Substitutions in a nanobody directed at a phage head closure protein

The starting design was a nanobody (VHH) that sat against a phage head closure protein from Massilia, reaching its strands and loops with all three complementarity-determining regions (CDRs). Nothing was measured at the bench: every structure and binding effect here is a computational prediction. Residues are numbered sequentially along each chain, not by an antibody scheme.

Target sequence: MMNDRITLQRPGPGAGKLRAADAWVKVTEVWAKVLFPSGIEVVRAGTEVSIVKCSVRIRARRDIDTSWCVMFKGKAYDVESALPDTKDSQFMFLVCKGVS

Starting design: QVQLVESGGGSVQAGGSLRLSCAASGQLSNVIQLGWFRQAPGKEREGVAALSRLKGRTYYADSVKGRFTVSLDNAKNTVYLQMNSLKPEDTALYYCAAFKLTDDTDSSGNIYNYWGQGTQVTVSA

Here is the predicted structure of the unmutated complex.
Amino acid sequence: MMNDRITLQRPGPGAGKLRAADAWVKVTEVWAKVLFPSGIEVVRAGTEVSIVKCSVRIRARRDIDTSWCVMFKGKAYDVESALPDTKDSQFMFLVCKGVS
Amino acid sequence: QVQLVESGGGSVQAGGSLRLSCAASGQLSNVIQLGWFRQAPGKEREGVAALSRLKGRTYYADSVKGRFTVSLDNAKNTVYLQMNSLKPEDTALYYCAAFKLTDDTDSSGNIYNYWGQGTQVTVSA
């Protein structure tokens, strides 16, 4: 099975302040399994919102929360939830949403 | 690289309204936040409003809350700043800025990495 490489990033000091963008700190790069079960795309005449969702399986860690993001193949994905893998406690799933 | 071009500045009497536009072009992948800043003569540049594309949130300086609204038209790659109930203290050069996230983002960098040239807003009493 192909292993994917991702970068985990978190908000840095001063994140959310107007003087600068939400700062992002590269935490680490990890091996993952990235699955794109389907993209949800809301398209209407004159209105476009592309929503790309993915499931990211990684080795379990306790520091990730929904403020973090995942960088995969040059694209940023917002972490919407971090869930344990109930079938194998060595792993966890990140439910992620992309930016267009 | 990202290019940002502001427009919509001008002169208006106190209590009036203006809408600023910022057209973004270039490599807009991973531009995850857009912001409006302003600088009055003799003062430091300050944040006015920001819109996070990643988190889907907007942020405002306390001095403009309830009066200014930031929005994004994804089809046109244009961010707007609607400014209502303008006051003389809103007089400043207004800048659009963009933050593009990369794998190599410096942990010390809380910095918008692309900036427009600015548009002047003047509010007379």

The binder's Ile32, Leu54, Lys55, Phe99 and Leu101 gathered around the target's Trp24. CDR1 also hydrogen-bonded to the target backbone at Gly74 and Ala76, CDR2 met the target's Asp78 and Val99, and CDR3 lay across its Thr7, Gln9 and Met71.

The first mutant combined R53K and Y112S. Arg53 in CDR2 had rested on the target's Val99, while Tyr112 in CDR3 grazed its Leu18, Arg19 and Ala21. The predicted grip neither tightened nor loosened appreciably, and the starting design was retained. Lys53 hydrogen-bonded to the backbone of target Ser100, and Ser112 found no steady partner. Lysine, also long and positive, was probably an adequate stand-in for arginine.

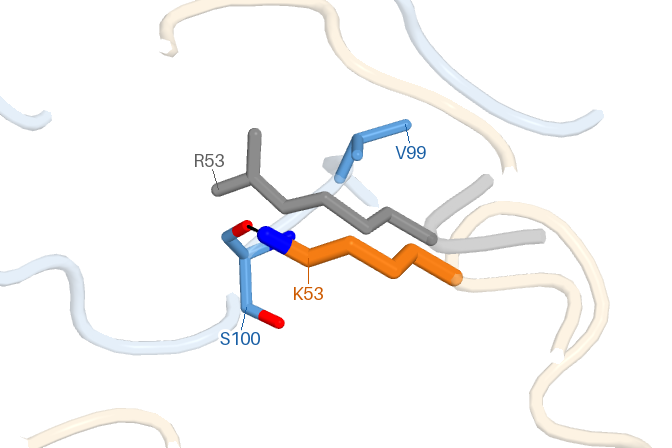
R53K beside target Val99 and Ser100, with the old side chain gray, the new one orange and target residues blue. Here and below, any dashes link polar atoms that lie close in one sampled model; the text follows the consensus of the predictions, so the two can differ.

L101S and N110H both altered CDR3. Leu101 had packed against the target's Gln9, Trp24 and Met71, whereas Asn110 only brushed its Ala20 and Ala23. Under this pair, computed binding was worse than for the starting design. The mutant could not be placed reliably, perhaps because serine is too small and polar to cover that largely nonpolar patch.

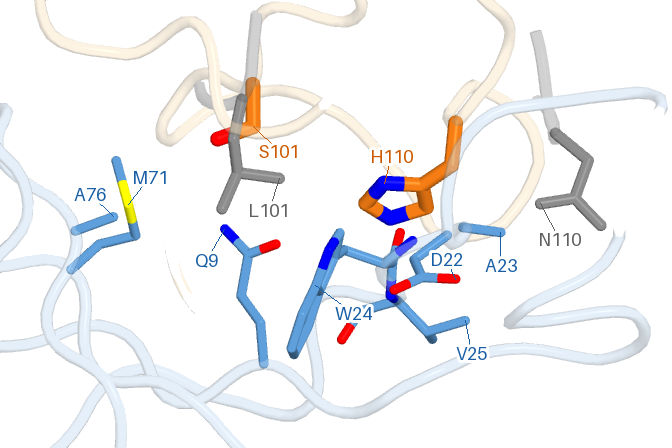
L101S and N110H laid onto the earlier pose, near target Gln9, Ala23, Trp24 and Met71.

The next mutant carried L54F and T105D. Leu54 in CDR2 had touched the target's Trp24, Asp78 and Val99, and Thr105 in CDR3 had scarcely reached its Gln9 and Trp24. The nanobody was predicted to bind more avidly, and this became the best design so far. Phe54 kept the leucine's partners and added target Cys69, Asp105 formed a salt bridge with target Lys26, and the binder's Lys55 gained hydrogen bonds to target Asp78 and Val79. Fuller packing, the new charge pair or both could account for the gain.

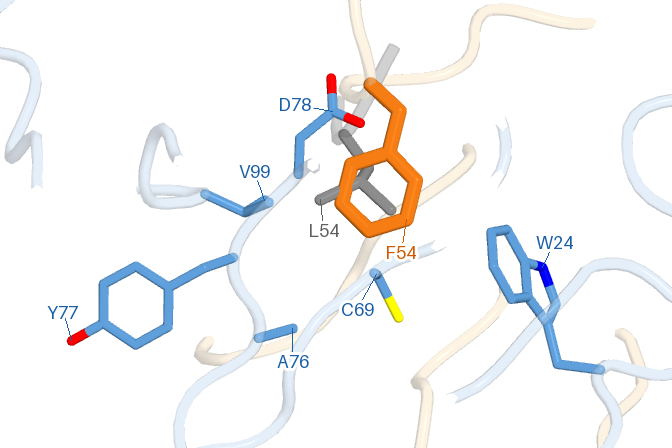
L54F among target Trp24, Cys69, Asp78 and Val99.

On this background, F99Y and L101V changed two CDR3 residues that leaned on target Trp24, with Leu101 also covering target Met71. The modelled grip loosened greatly. Tyr99 touched the target's Ala23 and Trp24, but Val101 reached only Met71, and CDR3 lost hydrogen bonds to target Gln9 and Thr7. Valine may have been too short, although the added hydroxyl could share the blame.

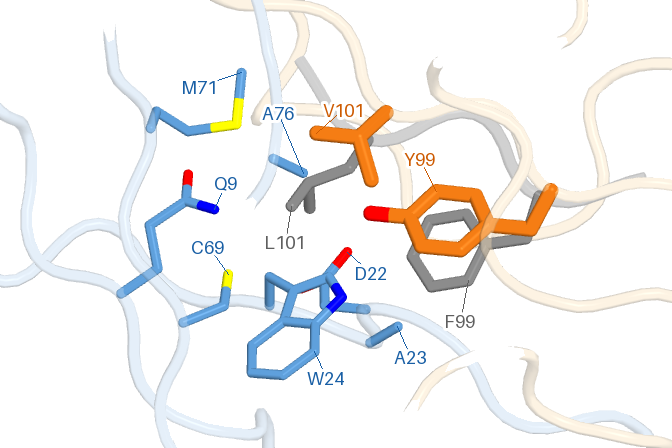
F99Y and L101V near target Gln9, Ala23, Trp24 and Met71.

L101S was then paired with S108N. In contrast to Leu101, seated on target Trp24 and Met71, Ser108 in CDR3 merely skimmed target Ala23 and Trp24. Predicted binding was far worse than for the best design so far, and no dependable arrangement emerged. Serine at 101 had now fared poorly with different companions, which pointed to the missing leucine.

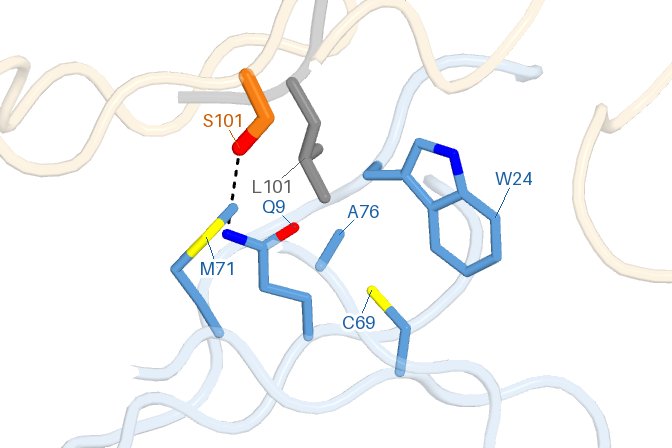
L101S facing target Gln9, Trp24 and Met71.

F54W and D103Y enlarged two side chains. Phe54 had lain among the target's Trp24, Cys69, Asp78 and Val99, and Asp103 in CDR3 had hydrogen-bonded to its Thr7 and touched its Met71. The mutant was expected to bind far less avidly. Its position was uncertain, so crowding by either ring and loss of the aspartate's hydrogen bond remained only possibilities.

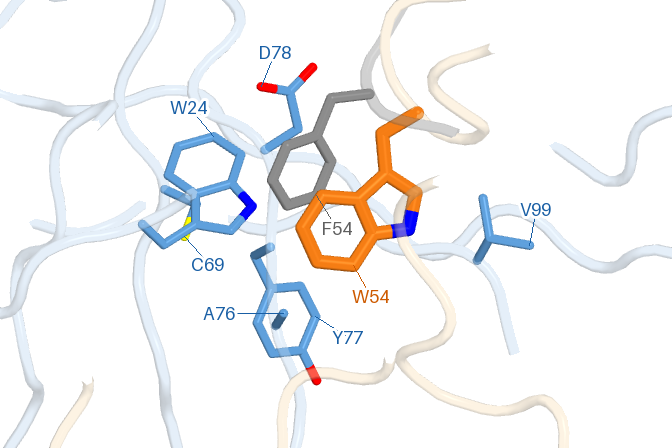
F54W with target Trp24, Cys69, Asp78 and Val99.

Another mutant joined L101V to I111M in CDR3. Leu101 had spanned target Trp24 and Met71, while Ile111 hovered by the target loop from Ala20 to Asp22. The computed grip slackened sharply. Met111 touched target Ala15 and made a main-chain hydrogen bond with target Ala21, but Val101 again lost Trp24. The added loop contacts apparently could not make up for the shorter side chain at 101.

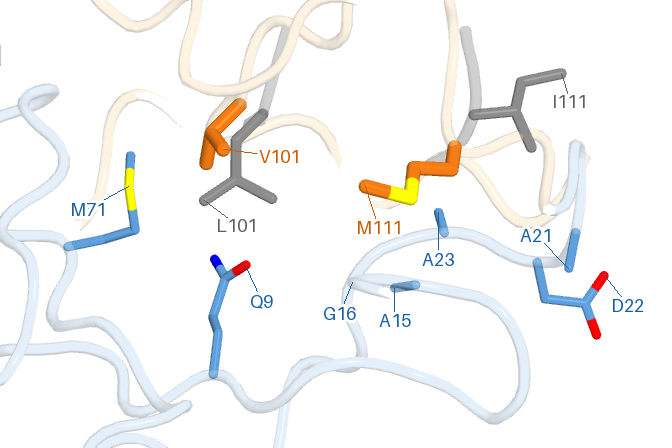
L101V and I111M near target Ala15, Ala21 and Met71.

F54W and K55S altered neighbors in CDR2. Phe54 had occupied the patch around target Cys69, and Lys55 had formed a salt bridge with target Asp78 and hydrogen bonds to the backbone of target Thr66 and Val79. Modelled binding was much worse, with no trustworthy placement. Serine has neither the charge nor the reach of lysine, and tryptophan may also have been too large.

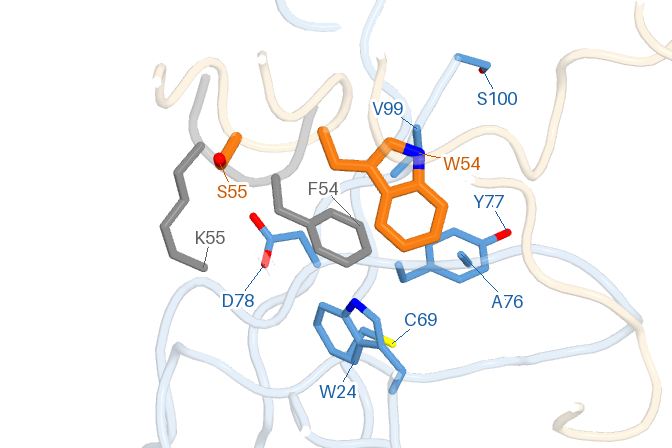
F54W and K55S laid onto the earlier pose, near target Trp24, Cys69, Asp78 and Val99.

I32Y and Y59F came next. Ile32 in CDR1 had contacted the target's Trp24 and Val99, and Tyr59 in CDR2 its Gly16 and Leu18. The prediction was for far less avid binding, and the complex could not be modelled with confidence. A bulky tyrosine may not have fitted beside Trp24, but its effect could not be separated from removal of the hydroxyl at 59.

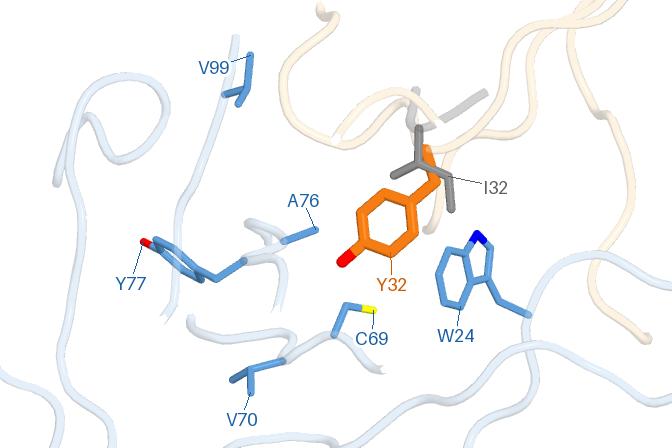
I32Y beside target Trp24, Cys69 and Val99.

A triple mutant carried N30F, Y59V and L101W. Asn30 in CDR1 had hydrogen-bonded to the target backbone at Gly74 and Ala76, Tyr59 had lain on target Gly16 and Leu18, and Leu101 on target Trp24 and Met71. The predicted grip weakened severely, leaving no credible pose. Phenylalanine cannot supply asparagine's side-chain hydrogen bonds, though any of the substitutions could have been responsible.

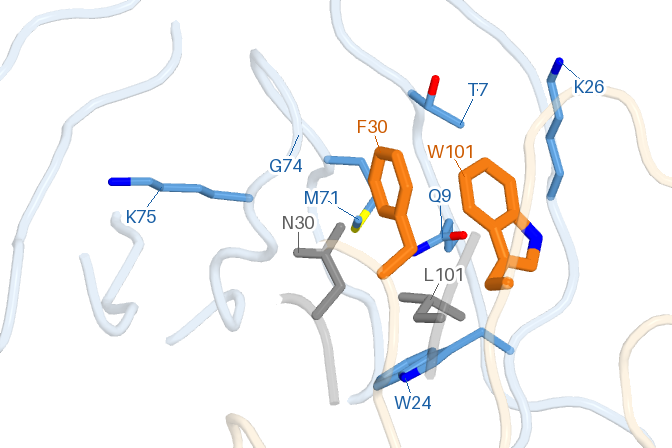
N30F and L101W near target Trp24, Met71, Gly74 and Lys75.

N110G was made alone, at a CDR3 residue in only glancing contact with the target's Asp22, Ala23 and Trp24. Computed binding was better, and the mutant became the best design so far. Gly110 made a main-chain hydrogen bond with target Ala21, and the binder's Gln33 and Tyr59 gained hydrogen bonds to target Asp22. Glycine, flexible and without a side chain, probably let the two backbones approach more closely.

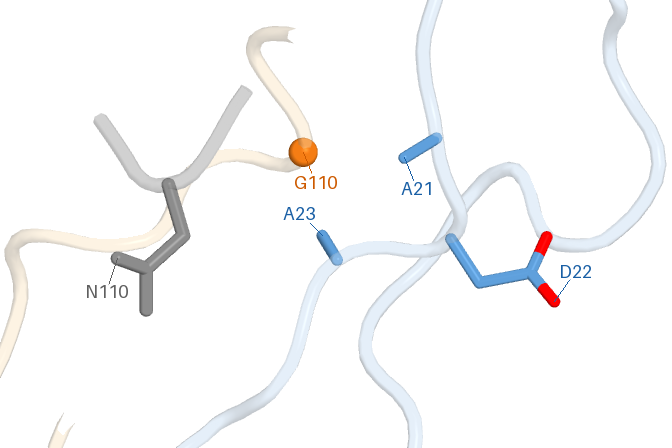
N110G, with the old binder laid onto the new pose, beside target Ala21, Asp22 and Ala23.

F99I, G109S and I111M were then added in CDR3. Phe99 had pressed on target Ala21 and Trp24, Gly109 had grazed target Ala23, and Ile111 had no lasting partner. The nanobody was predicted to bind more avidly still, and all three were carried forward. The pose shifted: the binder's Gln33 now hydrogen-bonded to target Trp24, its framework Phe37 met target Ala20, and its Tyr59 met target Ala15. The new residues themselves touched the target lightly at most, so the benefit may have come from this reseating.

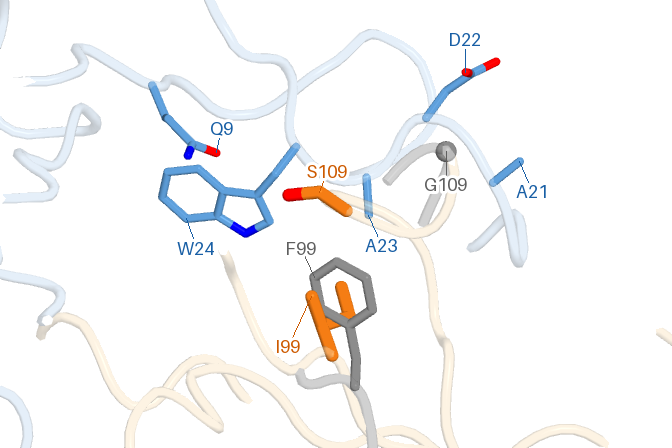
F99I and G109S near target Ala21, Ala23 and Trp24.

S109N replaced a serine that had no persistent contact with the target. The modelled grip loosened relative to the best design so far. Asn109 only brushed target Gln9 and Trp24, and the contacts did not explain the decline.

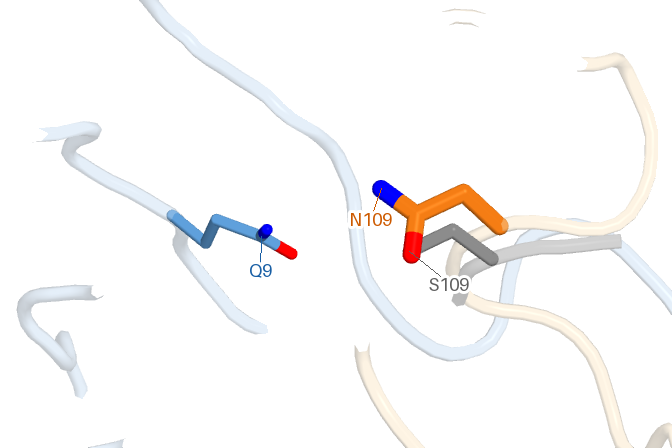
S109N near target Gln9.

L101R put a charged residue where leucine had covered target Gln9, Trp24 and Met71. Under this substitution alone, predicted binding was far worse, and no reliable complex was found. The tryptophan and methionine surface probably offered too little to repay burying a long, charged side chain.

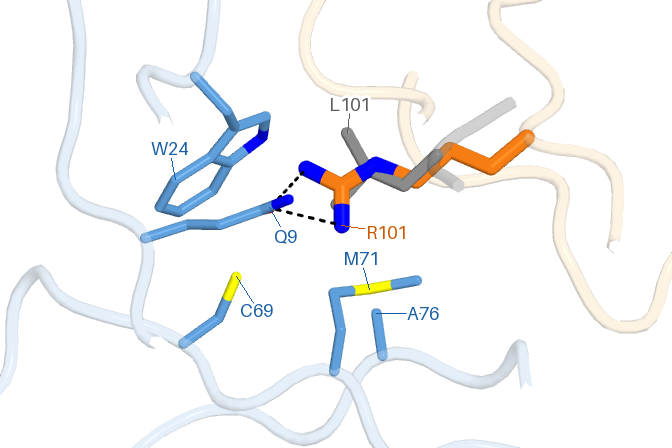
L101R facing target Gln9, Trp24 and Met71.

R53W replaced an arginine that lay on target Val99 and by now hydrogen-bonded to the backbone of target Ser100. The mutant was expected to bind much less avidly, and its placement was unresolved. Since lysine had been tolerated earlier, the site seemed to suit a flexible, positive side chain better than a rigid aromatic one.

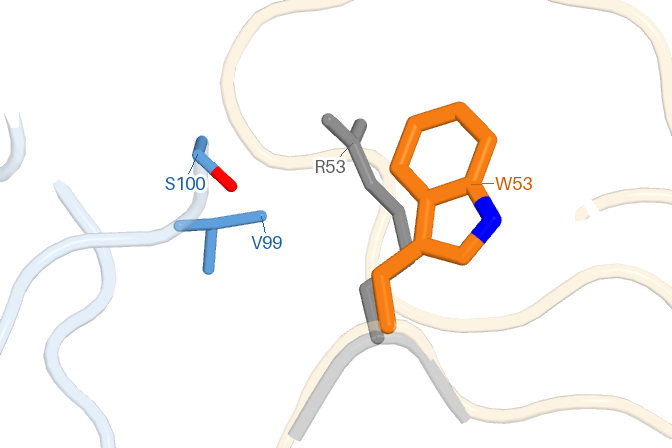
R53W laid onto the earlier pose, beside target Val99 and Ser100.

I32V, K55F and Y59F were tested together. Ile32 had touched target Trp24, Lys55 had held target Asp78 and the nearby backbone, and Tyr59 had covered target Ala15, Gly16 and Leu18. The computed grip loosened greatly. Val32 and Phe59 kept the same partners, but Phe55 lay against target Glu80 and Lys97 instead, and the binder's Phe54 lost target Trp24 and Cys69. Loss of the lysine's salt bridge and hydrogen bonds was the likeliest cause, though it was not isolated.

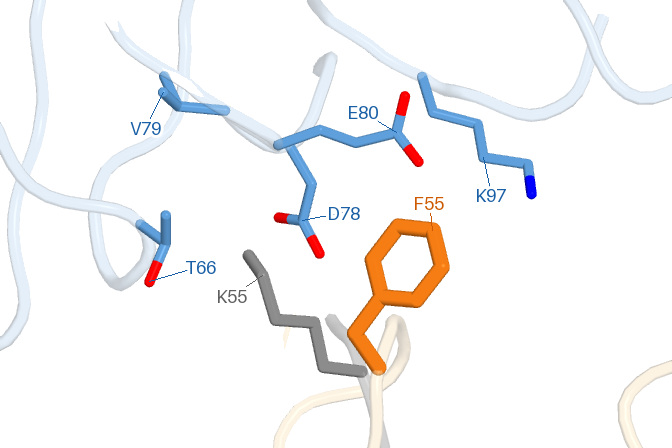
K55F among target Thr66, Asp78, Val79, Glu80 and Lys97.

F54Y added a hydroxyl to the ring that contacted target Trp24, Cys69, Asp78 and Val99. Predicted binding was far worse. Tyr54 retained Asp78 and Val99 but lost Trp24 and Cys69, suggesting that the nonpolar part of this site could not accommodate an extra polar group.

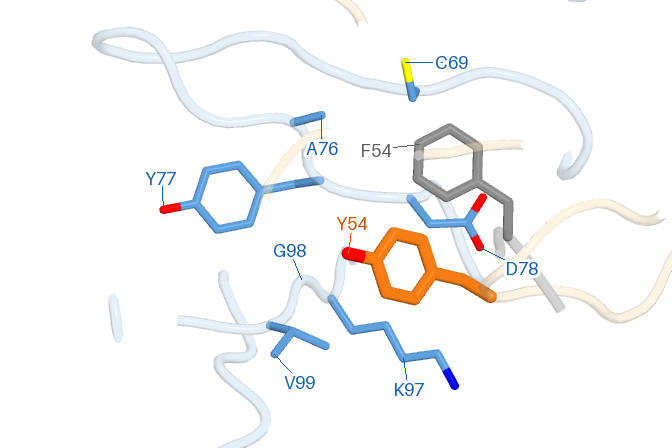
F54Y near target Cys69, Asp78 and Val99.

The best design overall carried L54F, F99I, T105D, G109S, N110G and I111M. Its interface was modelled with confidence, and it was predicted to bind far better than the starting design.

Final design: QVQLVESGGGSVQAGGSLRLSCAASGQLSNVIQLGWFRQAPGKEREGVAALSRFKGRTYYADSVKGRFTVSLDNAKNTVYLQMNSLKPEDTALYYCAAIKLTDDDDSSSGMYNYWGQGTQVTVSA

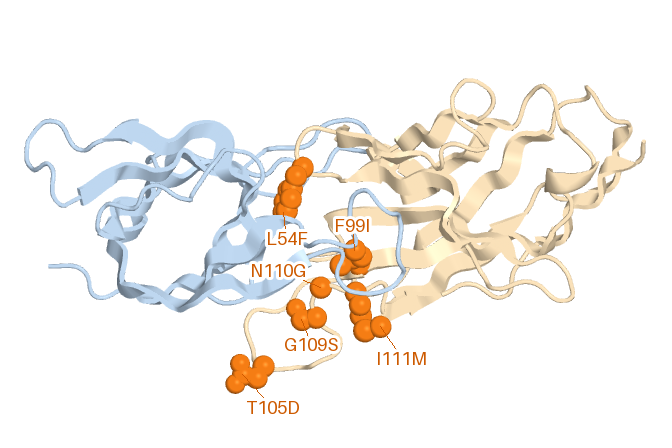
The final complex, with the target pale blue, the binder pale orange and side chains that differ from the start as orange spheres.

For this target, the predictions favored closely fitted nonpolar side chains around its Trp24, Cys69 and Met71: phenylalanine at binder position 54, leucine at 101 and probably an aliphatic residue at 32. Around these they favored polar anchors, with Lys55 paired to target Asp78, Asp105 to target Lys26, arginine or lysine at 53 near target Ser100, and Asn30 against the target backbone, although much of this evidence came from combined substitutions. Glycine was preferred at binder position 110, where the final CDR3 backbone bonded to that of target Ala23 and Trp24. The predictions argued against tyrosine at 54, arginine at 101, tryptophan at 53 and asparagine at 109, each tested alone, and less directly against tryptophan at 54, any other change tried at 101, or giving up the lysine at 55.